User: The site on this bacterial molybdopterin synthase sulfur carrier subunit mixes greasy side chains with lysines and a glycine-rich tail. How does an antibody cover the nonpolar surface while satisfying the charges and exposed backbone?

The target is: MVTIHLFGMTKMLAGNQGTLSLSLHDGKRVKDLVSVIDAAYPKIGELLQKKKVLVSVNQEIAHEDLEVKDGDEIALLPPFAGGSEGC

The starting Fv is: VH: QVQLQQSGPRLVRPSQTLSLTCAISGDSVSRTLVDWSWIRQSPSRGLEWLGRTFYFESWRNDYAVSVKSRITVNPDTSRNQFTLQLNSVTPEDTALYYCARIPWGSSYKDGNNKAYWGQGTLVTVSS VL: QSALTQPASVSGSPGQSITISCTGTSSDPDLVIGGNWYQQHPDKAPKVLLYEVNKRPSGVSSRFSGSKSGNTASLTISGLQAEDQADYHCSSVTFDDNLVFGGGTKLTVL

In silico complex, binder last:
Amino acid sequence: MVTIHLFGMTKMLAGNQGTLSLSLHDGKRVKDLVSVIDAAYPKIGELLQKKKVLVSVNQEIAHEDLEVKDGDEIALLPPFAGGSEGC
Amino acid sequence: QVQLQQSGPRLVRPSQTLSLTCAISGDSVSRTLVDWSWIRQSPSRGLEWLGRTFYFESWRNDYAVSVKSRITVNPDTSRNQFTLQLNSVTPEDTALYYCARIPWGSSYKDGNNKAYWGQGTLVTVSS
Amino acid sequence: QSALTQPASVSGSPGQSITISCTGTSSDPDLVIGGNWYQQHPDKAPKVLLYEVNKRPSGVSSRFSGSKSGNTASLTISGLQAEDQADYHCSSVTFDDNLVFGGGTKLTVL
Repeated sequence: MVTIHLFGMTKMLAGNQGTLSLSLHDGKRVKDLVSVIDAAYPKIGELLQKKKVLVSVNQEIAHEDLEVKDGDEIALLPPFAGGSEGC
Repeated sequence: QVQLQQSGPRLVRPSQTLSLTCAISGDSVSRTLVDWSWIRQSPSRGLEWLGRTFYFESWRNDYAVSVKSRITVNPDTSRNQFTLQLNSVTPEDTALYYCARIPWGSSYKDGNNKAYWGQGTLVTVSS
Repeated sequence: QSALTQPASVSGSPGQSITISCTGTSSDPDLVIGGNWYQQHPDKAPKVLLYEVNKRPSGVSSRFSGSKSGNTASLTISGLQAEDQADYHCSSVTFDDNLVFGGGTKLTVL
């Protein structure tokens, strides 16, 4: 079971859920995670495929072949998500 | 910390190319998880996002449909800046132009997850 | 025709509450109502006021709150102060990765 943090438009497209909980099996890579997301949330899946939304694992951008492990911190990062103003 | 300093002409003739530069201090144009965007504002059209450049595996660009045929946004890593080129301008391109650093995702961690805007450049397109 | 419709102006007196709406009216089926709001004082760049519907960046007063219902996002300003007099812009995104702004709302504090 992995927890995925959602922000901005990915949160909106998931019915305002701030997190998703997904079951993954052995051989879990980021691309497998994207496939599970695409099945449940096709619009988010499309954005991931177009690289309009990126996957981060442990606060680093993750490529498709990166192995996902239990306890990893996973987020979907859309552009234009907002945030604090610079001083 | 991070500052965006704009430069470029205030007056451009119709049919010419509008070129603006946004110089970055306190950050790198190559920083991941941020967009380097151009946004303009006019009384008739309000705020309009024009396009962005960002680095993921390679340099990537996205442009607004309304200007896609005329716009180029380029990073310049050696000068730590990014530029806007808008070809074949008309008076309807008269606007206040901003550059902006727009982070991906929310403020999950402090630091590089903040938005910054340049000071604005008013460009008039007129004969 | 903006994909996001805001009232052109609103007004209120100090101490009152006001609400500014932002409704998706585009034929673009991929428009996602983002619930992002920007405040812009005269001669200054816009700054983020709210993101993710109701989240406030550090330094933004709790007098600013947001909500969303269907294709409409709302910004509520309670306890109006003179400094709140500004333009307010909502924004959303489309699948073509376009940031889209509403037409803006001028708030006058009487």

Expert: A ranked series of variants offers clues, each compared with the incumbent, the best design so far. All structures here are modeled, so every effect on binding is a prediction. H: and L: mark the antibody's heavy and light chains, and target residues have no prefix. Numbering is sequential along each chain.

User: What happens with H:W104D and H:K109Y in CDR-H3?

Expert: The pair is predicted to weaken binding greatly. H:W104 lies against K52, L54, L77, P78 and P79, while H:K109 only grazes Q59. The variant cannot be placed reliably on the target. Losing the broad indole ring is the likely cause, though this design does not separate the substitutions.

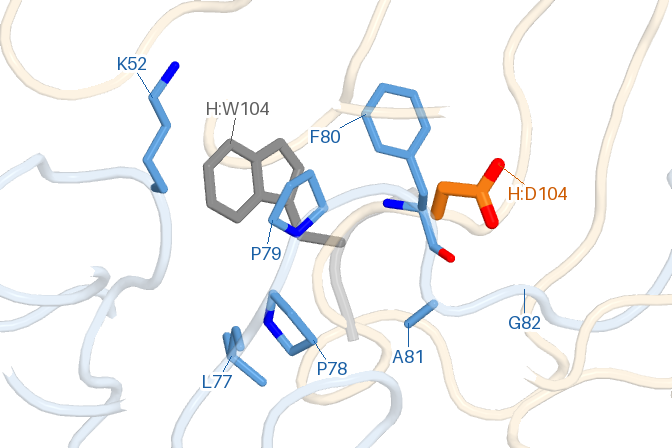
H:W104D is overlaid on the earlier pose near K52, L77, P78 and P79, with the old side chain gray, the new one orange and target residues blue. Dashes in these pictures mark polar contacts in a single prediction; the description keeps to bonds found in a majority of the models.

User: What about H:F54Y in CDR-H2 with L:F95L in CDR-L3?

Expert: This design is expected to be a stronger binder and becomes the incumbent. H:F54 has no lasting contact, but tyrosine adds a hydroxyl and hydrogen-bonds to the K51 backbone. The smaller L:L95 keeps L13 and K43 while giving up L47. Elsewhere, L:E52 gains a salt bridge to K11. Either substitution could be responsible, and both carry forward.

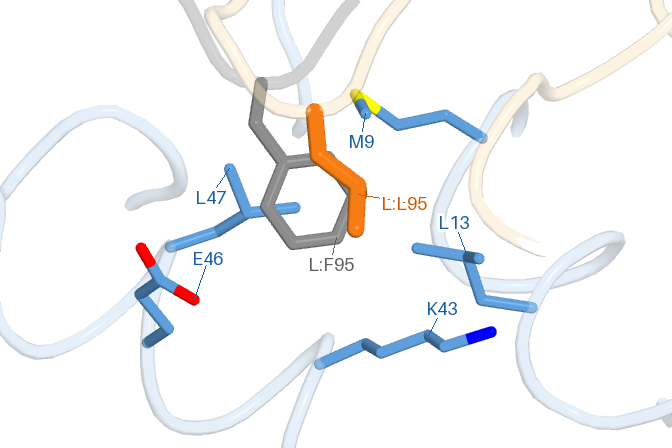
L:F95L is shown with target L13, K43 and L47.

User: How does H:E57K in CDR-H2 fare?

Expert: It is much less likely to bind, by the model. The glutamate rests against H63 and hydrogen-bonds to it, whereas the lysine variant has no dependable pose. This histidine may need an acceptor, which lysine's ammonium group cannot supply.

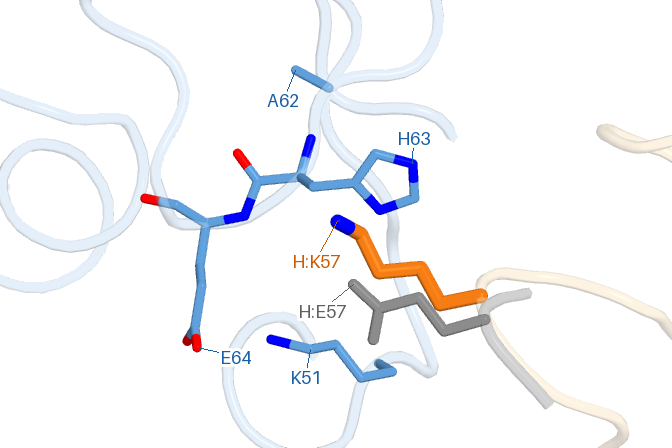
H:E57K is overlaid on the earlier pose beside target K51, H63 and E64.

User: And H:P103K in CDR-H3?

Expert: The substitution is predicted to be harmful. The backbone hydrogen bond to A81 survives and another forms to F80, so the contacts do not explain the loss. Proline's rigidity may help hold the loop in shape.

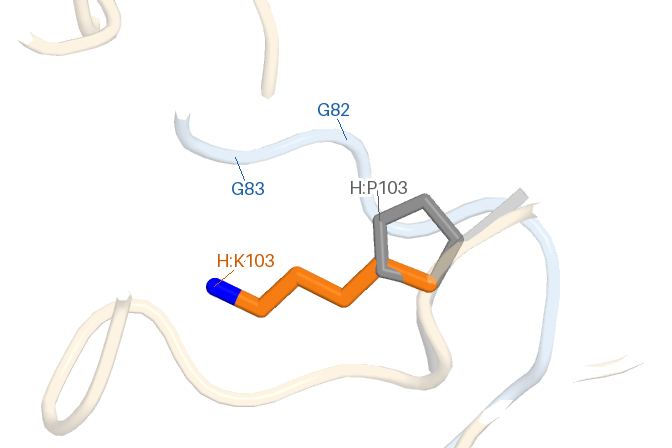
H:P103K appears beside target G82 and G83.

User: Suppose H:L33Y in CDR-H1 comes with H:F56M in CDR-H2?

Expert: Together they are predicted to weaken binding. H:Y33 keeps I61 but trades L77 for L54. H:F56 spans K51, L54, I61 and H63, of which methionine retains only L54. H:Y108 picks up F7, apparently without compensating. Reduced coverage is a plausible cause, but neither substitution is isolated.

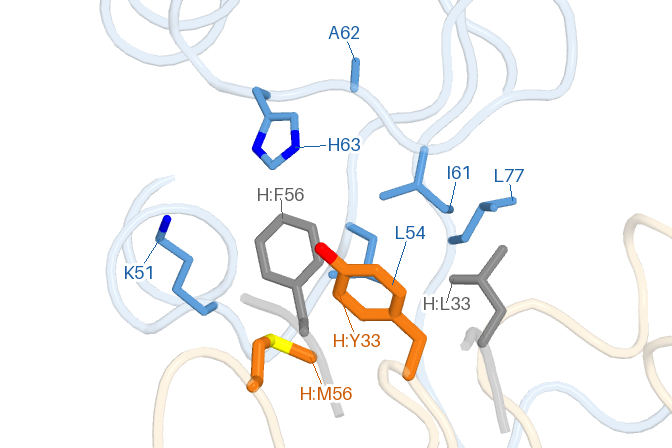
H:L33Y and H:F56M are shown among target K51, L54, I61, H63 and L77.

User: What do H:D35K and L:G35K, in each chain's first CDR, do?

Expert: They are predicted to be very harmful. H:D35 only brushes P79 and F80, as L:G35 does M12, and with the lysines no trustworthy complex emerges. There may be too little room for long, charged side chains at one or both positions.

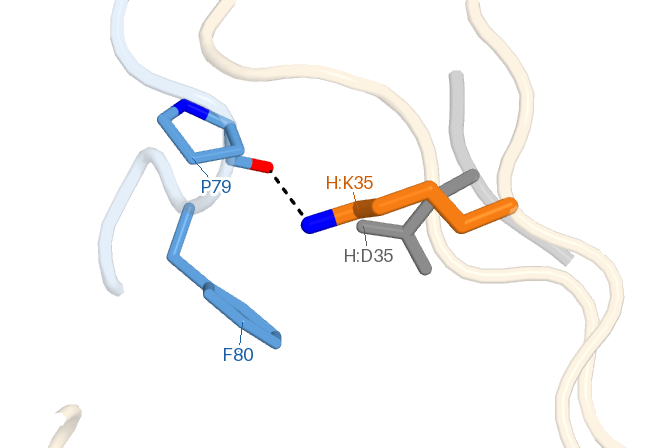
H:D35K is drawn with target P79 and F80.

User: How about H:P103Y with H:A115G, both in CDR-H3?

Expert: The result is expected to be a far weaker binder. In the incumbent, H:P103 pairs backbone to backbone with A81, and H:A115 does so with S84 and G86. The variant's placement is uncertain. Replacing proline and adding glycine could each loosen the loop that lines up with the target's tail.

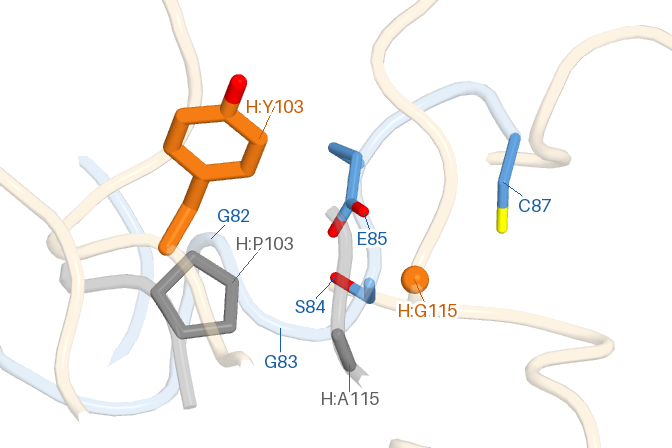
H:P103Y and H:A115G appear along target G82, G83, S84 and E85.

User: What if H:F56Y accompanies H:W104D?

Expert: By the model, this design is far less likely to bind. The original rings both touch L54, with H:F56 also reaching I61 and H63, and H:W104 reaching P78 and P79. No reliable pose remains. H:W104D is the suspect because it recurs from the first design, so little can be said about the tyrosine.

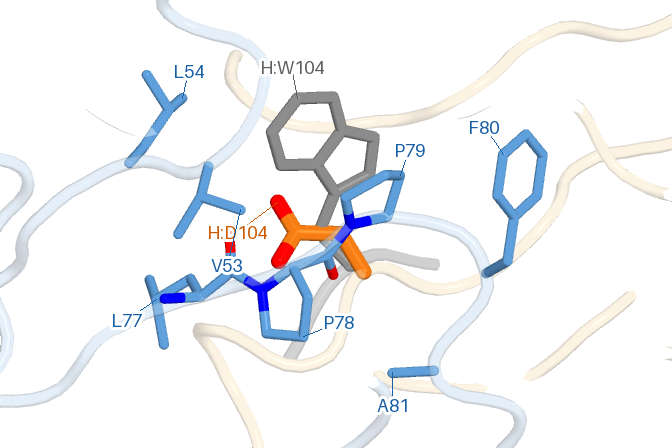
H:W104D is overlaid on the earlier pose near target V53, L54, P78 and P79.

User: What does L:G35I do in CDR-L1?

Expert: It is predicted to weaken binding. Glycine skims M12, while isoleucine makes no consistent contact. Meanwhile L:V32 loses M12 and L13, and L:E52 loses F7, suggesting that the branched side chain disturbs its neighbors.

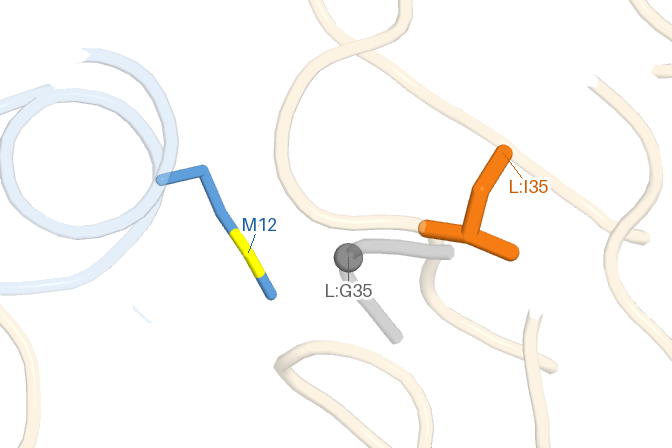
L:G35I is shown beside target M12.

User: And H:F56R in CDR-H2?

Expert: Arginine here is predicted to be severely harmful. Phenylalanine covers L54 and I61 along with K51 and H63, but the variant finds no convincing fit. A positive charge probably suits neither the nonpolar patch nor the adjacent lysine.

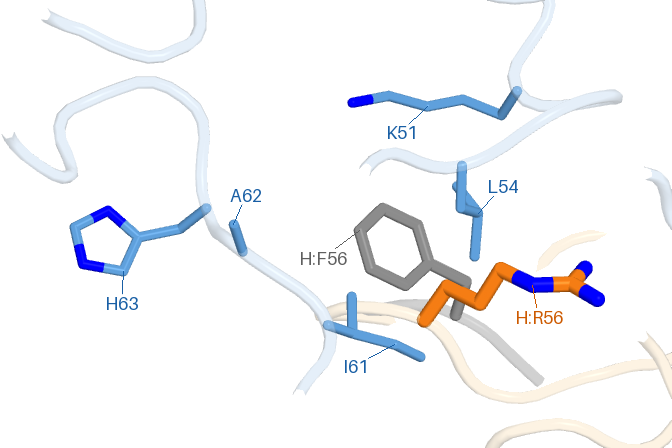
H:F56R appears among target K51, L54, I61 and H63.

User: What comes of L:L95F, restoring the starting residue?

Expert: It is predicted to be harmless, with no real gain, so the incumbent keeps leucine. Leucine touches L13 and K43, while phenylalanine now touches K43 and E46. Since either serves, the earlier paired improvement probably owes more to H:F54Y.

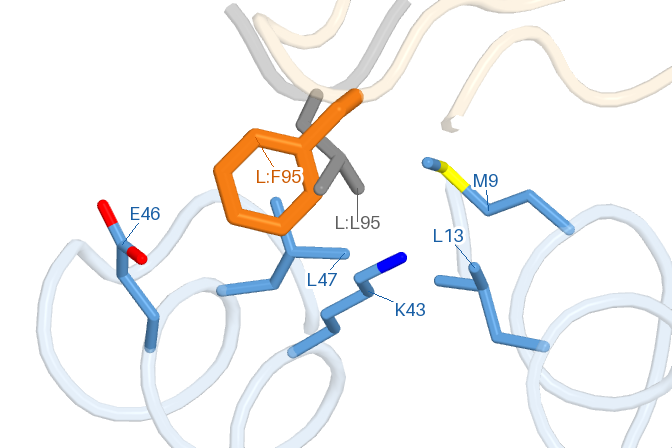
L:L95F is drawn with target L13, K43 and E46.

User: What about H:W104D alone?

Expert: It is expected to be a much weaker binder. Tryptophan's spread over K52, V53, L54, P78 and P79 gives way to an uncertain pose. This substitution suffices for a loss like those of both pairs containing it, probably because a small carboxylate covers little and is costly to bury against nonpolar residues.

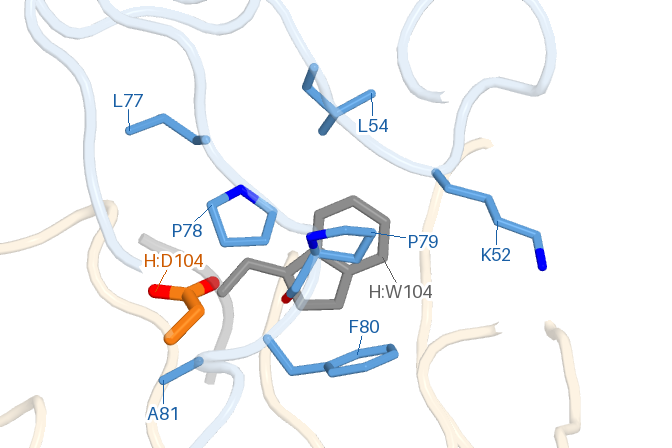
H:W104D is shown with target K52, L54, P78 and P79.

User: How does H:D35F in CDR-H1 compare?

Expert: It is predicted to weaken binding sharply. Aspartate makes only glancing contact with P79 and F80, which does not explain why the variant lacks a credible pose. Considering the earlier lysine design too, a small or acidic residue may support the antibody's own structure here.

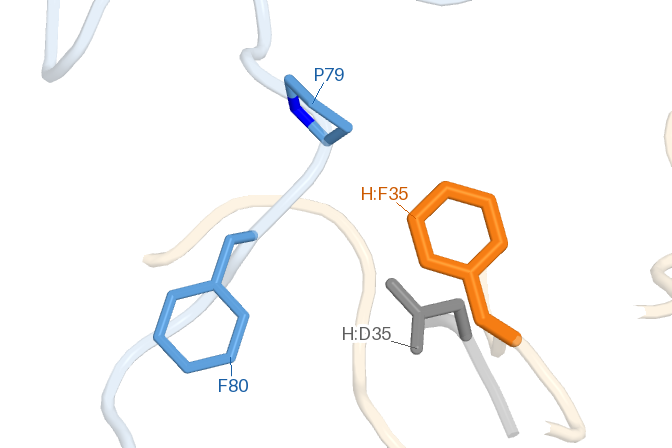
H:D35F appears next to target P79 and F80.

User: What follows from L:E52Y in CDR-L2 plus L:L95Q in CDR-L3?

Expert: The combination is predicted to be highly harmful. L:E52 contacts F7, hydrogen-bonds to the G8 backbone and pairs with K11, while L:L95 leans on L13 and K43. The new contacts cannot be assigned with confidence. Tyrosine removes a complementary charge and glutamine makes a greasy contact polar, so either could contribute.

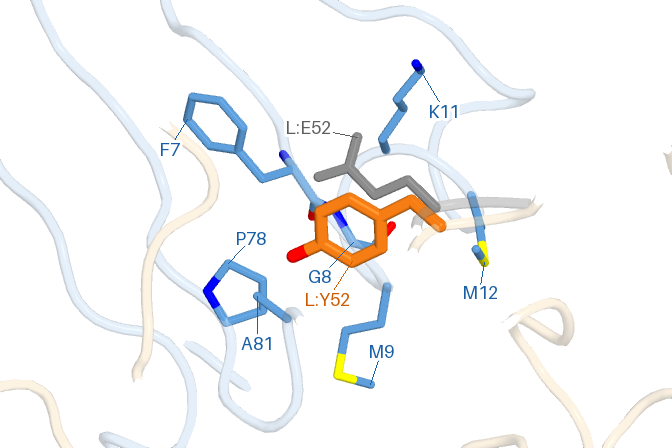
L:E52Y is overlaid on the earlier pose near target F7, G8 and K11.

User: And L:G34L in CDR-L1?

Expert: This substitution is predicted to strengthen binding, and it joins the incumbent. Glycine scarcely reaches M12, whereas leucine settles against G8 and M9. It seems to fill available nonpolar space, unlike isoleucine at neighboring L:G35.

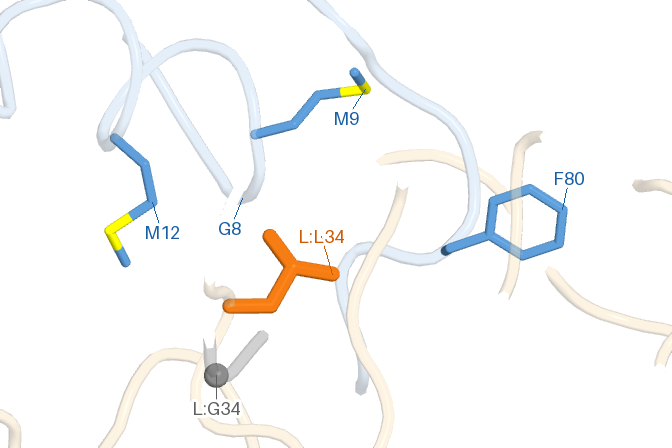
L:G34L is shown with target G8, M9, M12 and F80.

User: What does L:D97S in CDR-L3 do?

Expert: It is predicted to be helpful and carries forward. L:D97 forms a salt bridge with K52 in the starting design but has no stable contact in the incumbent. Serine sits against K52, and L:D96 gains a backbone hydrogen bond to that lysine. A smaller, neutral residue may let the loop approach more closely.

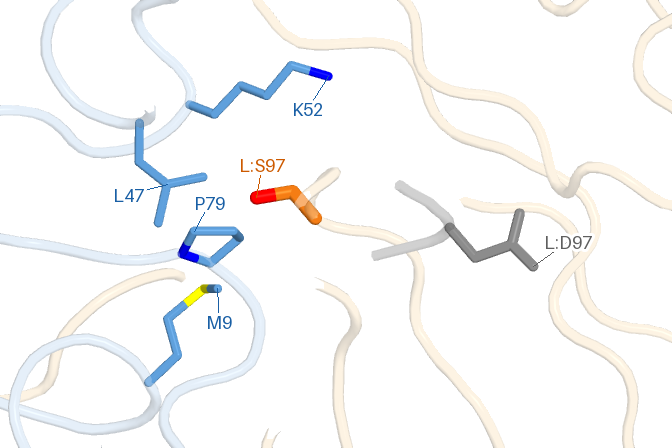
L:D97S is shown near target L47, K52 and P79, with the earlier binder overlaid on the new pose.

User: What about L:D96R next door?

Expert: That design is far less likely to bind, by the model. The backbone hydrogen bond to K52 disappears, and arginine meets F7 in a different binding orientation. Repulsion from K52 may disfavor the previous arrangement.

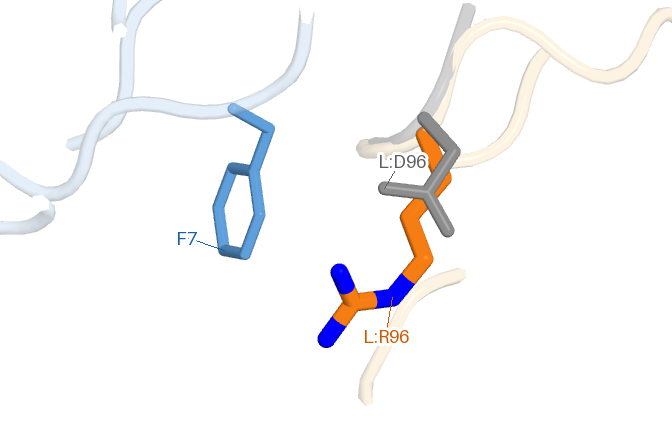
L:D96R is shown near target F7, with the earlier binder overlaid on the new pose.

User: Which design ranks best overall?

Expert: The one carrying H:F54Y, L:G34L, L:F95L and L:D97S. It is expected to be a far stronger binder than the start, and its interface is modeled with confidence.

Its sequence is: VH: QVQLQQSGPRLVRPSQTLSLTCAISGDSVSRTLVDWSWIRQSPSRGLEWLGRTYYFESWRNDYAVSVKSRITVNPDTSRNQFTLQLNSVTPEDTALYYCARIPWGSSYKDGNNKAYWGQGTLVTVSS VL: QSALTQPASVSGSPGQSITISCTGTSSDPDLVILGNWYQQHPDKAPKVLLYEVNKRPSGVSSRFSGSKSGNTASLTISGLQAEDQADYHCSSVTLDSNLVFGGGTKLTVL

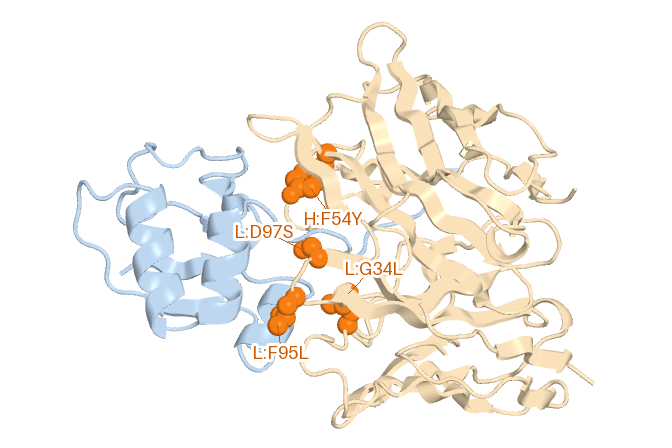
The whole complex shows the target in pale blue and the binder in pale orange, with side chains that differ from the start as orange spheres.

User: So what does this target want from a binder?

Expert: The predictions favor aromatic rings at H:W104 and H:F56 over the nonpolar surface formed by L54, I61, P78 and P79. Around them, H:W49, H:I102 and L:L99 enclose F80, and L:V32 and L:L34 supply aliphatic contact with M9. Either leucine or phenylalanine serves at L:95.

For polar partners, they favor a hydroxyl at H:Y54 for the K51 backbone, carboxylates at H:E57 for H63 and L:E52 for K11, and small L:S97 beside L:D96 at K52. Keeping H:P103 and H:A115 appears to preserve a loop shape that pairs with the tail's backbone.

They disfavor replacing the central rings with charged residues, reversing the charge of H:E57 or L:D96, and adding bulk at H:D35 or L:G35, where sparse contact with the target need not mean there is room to grow.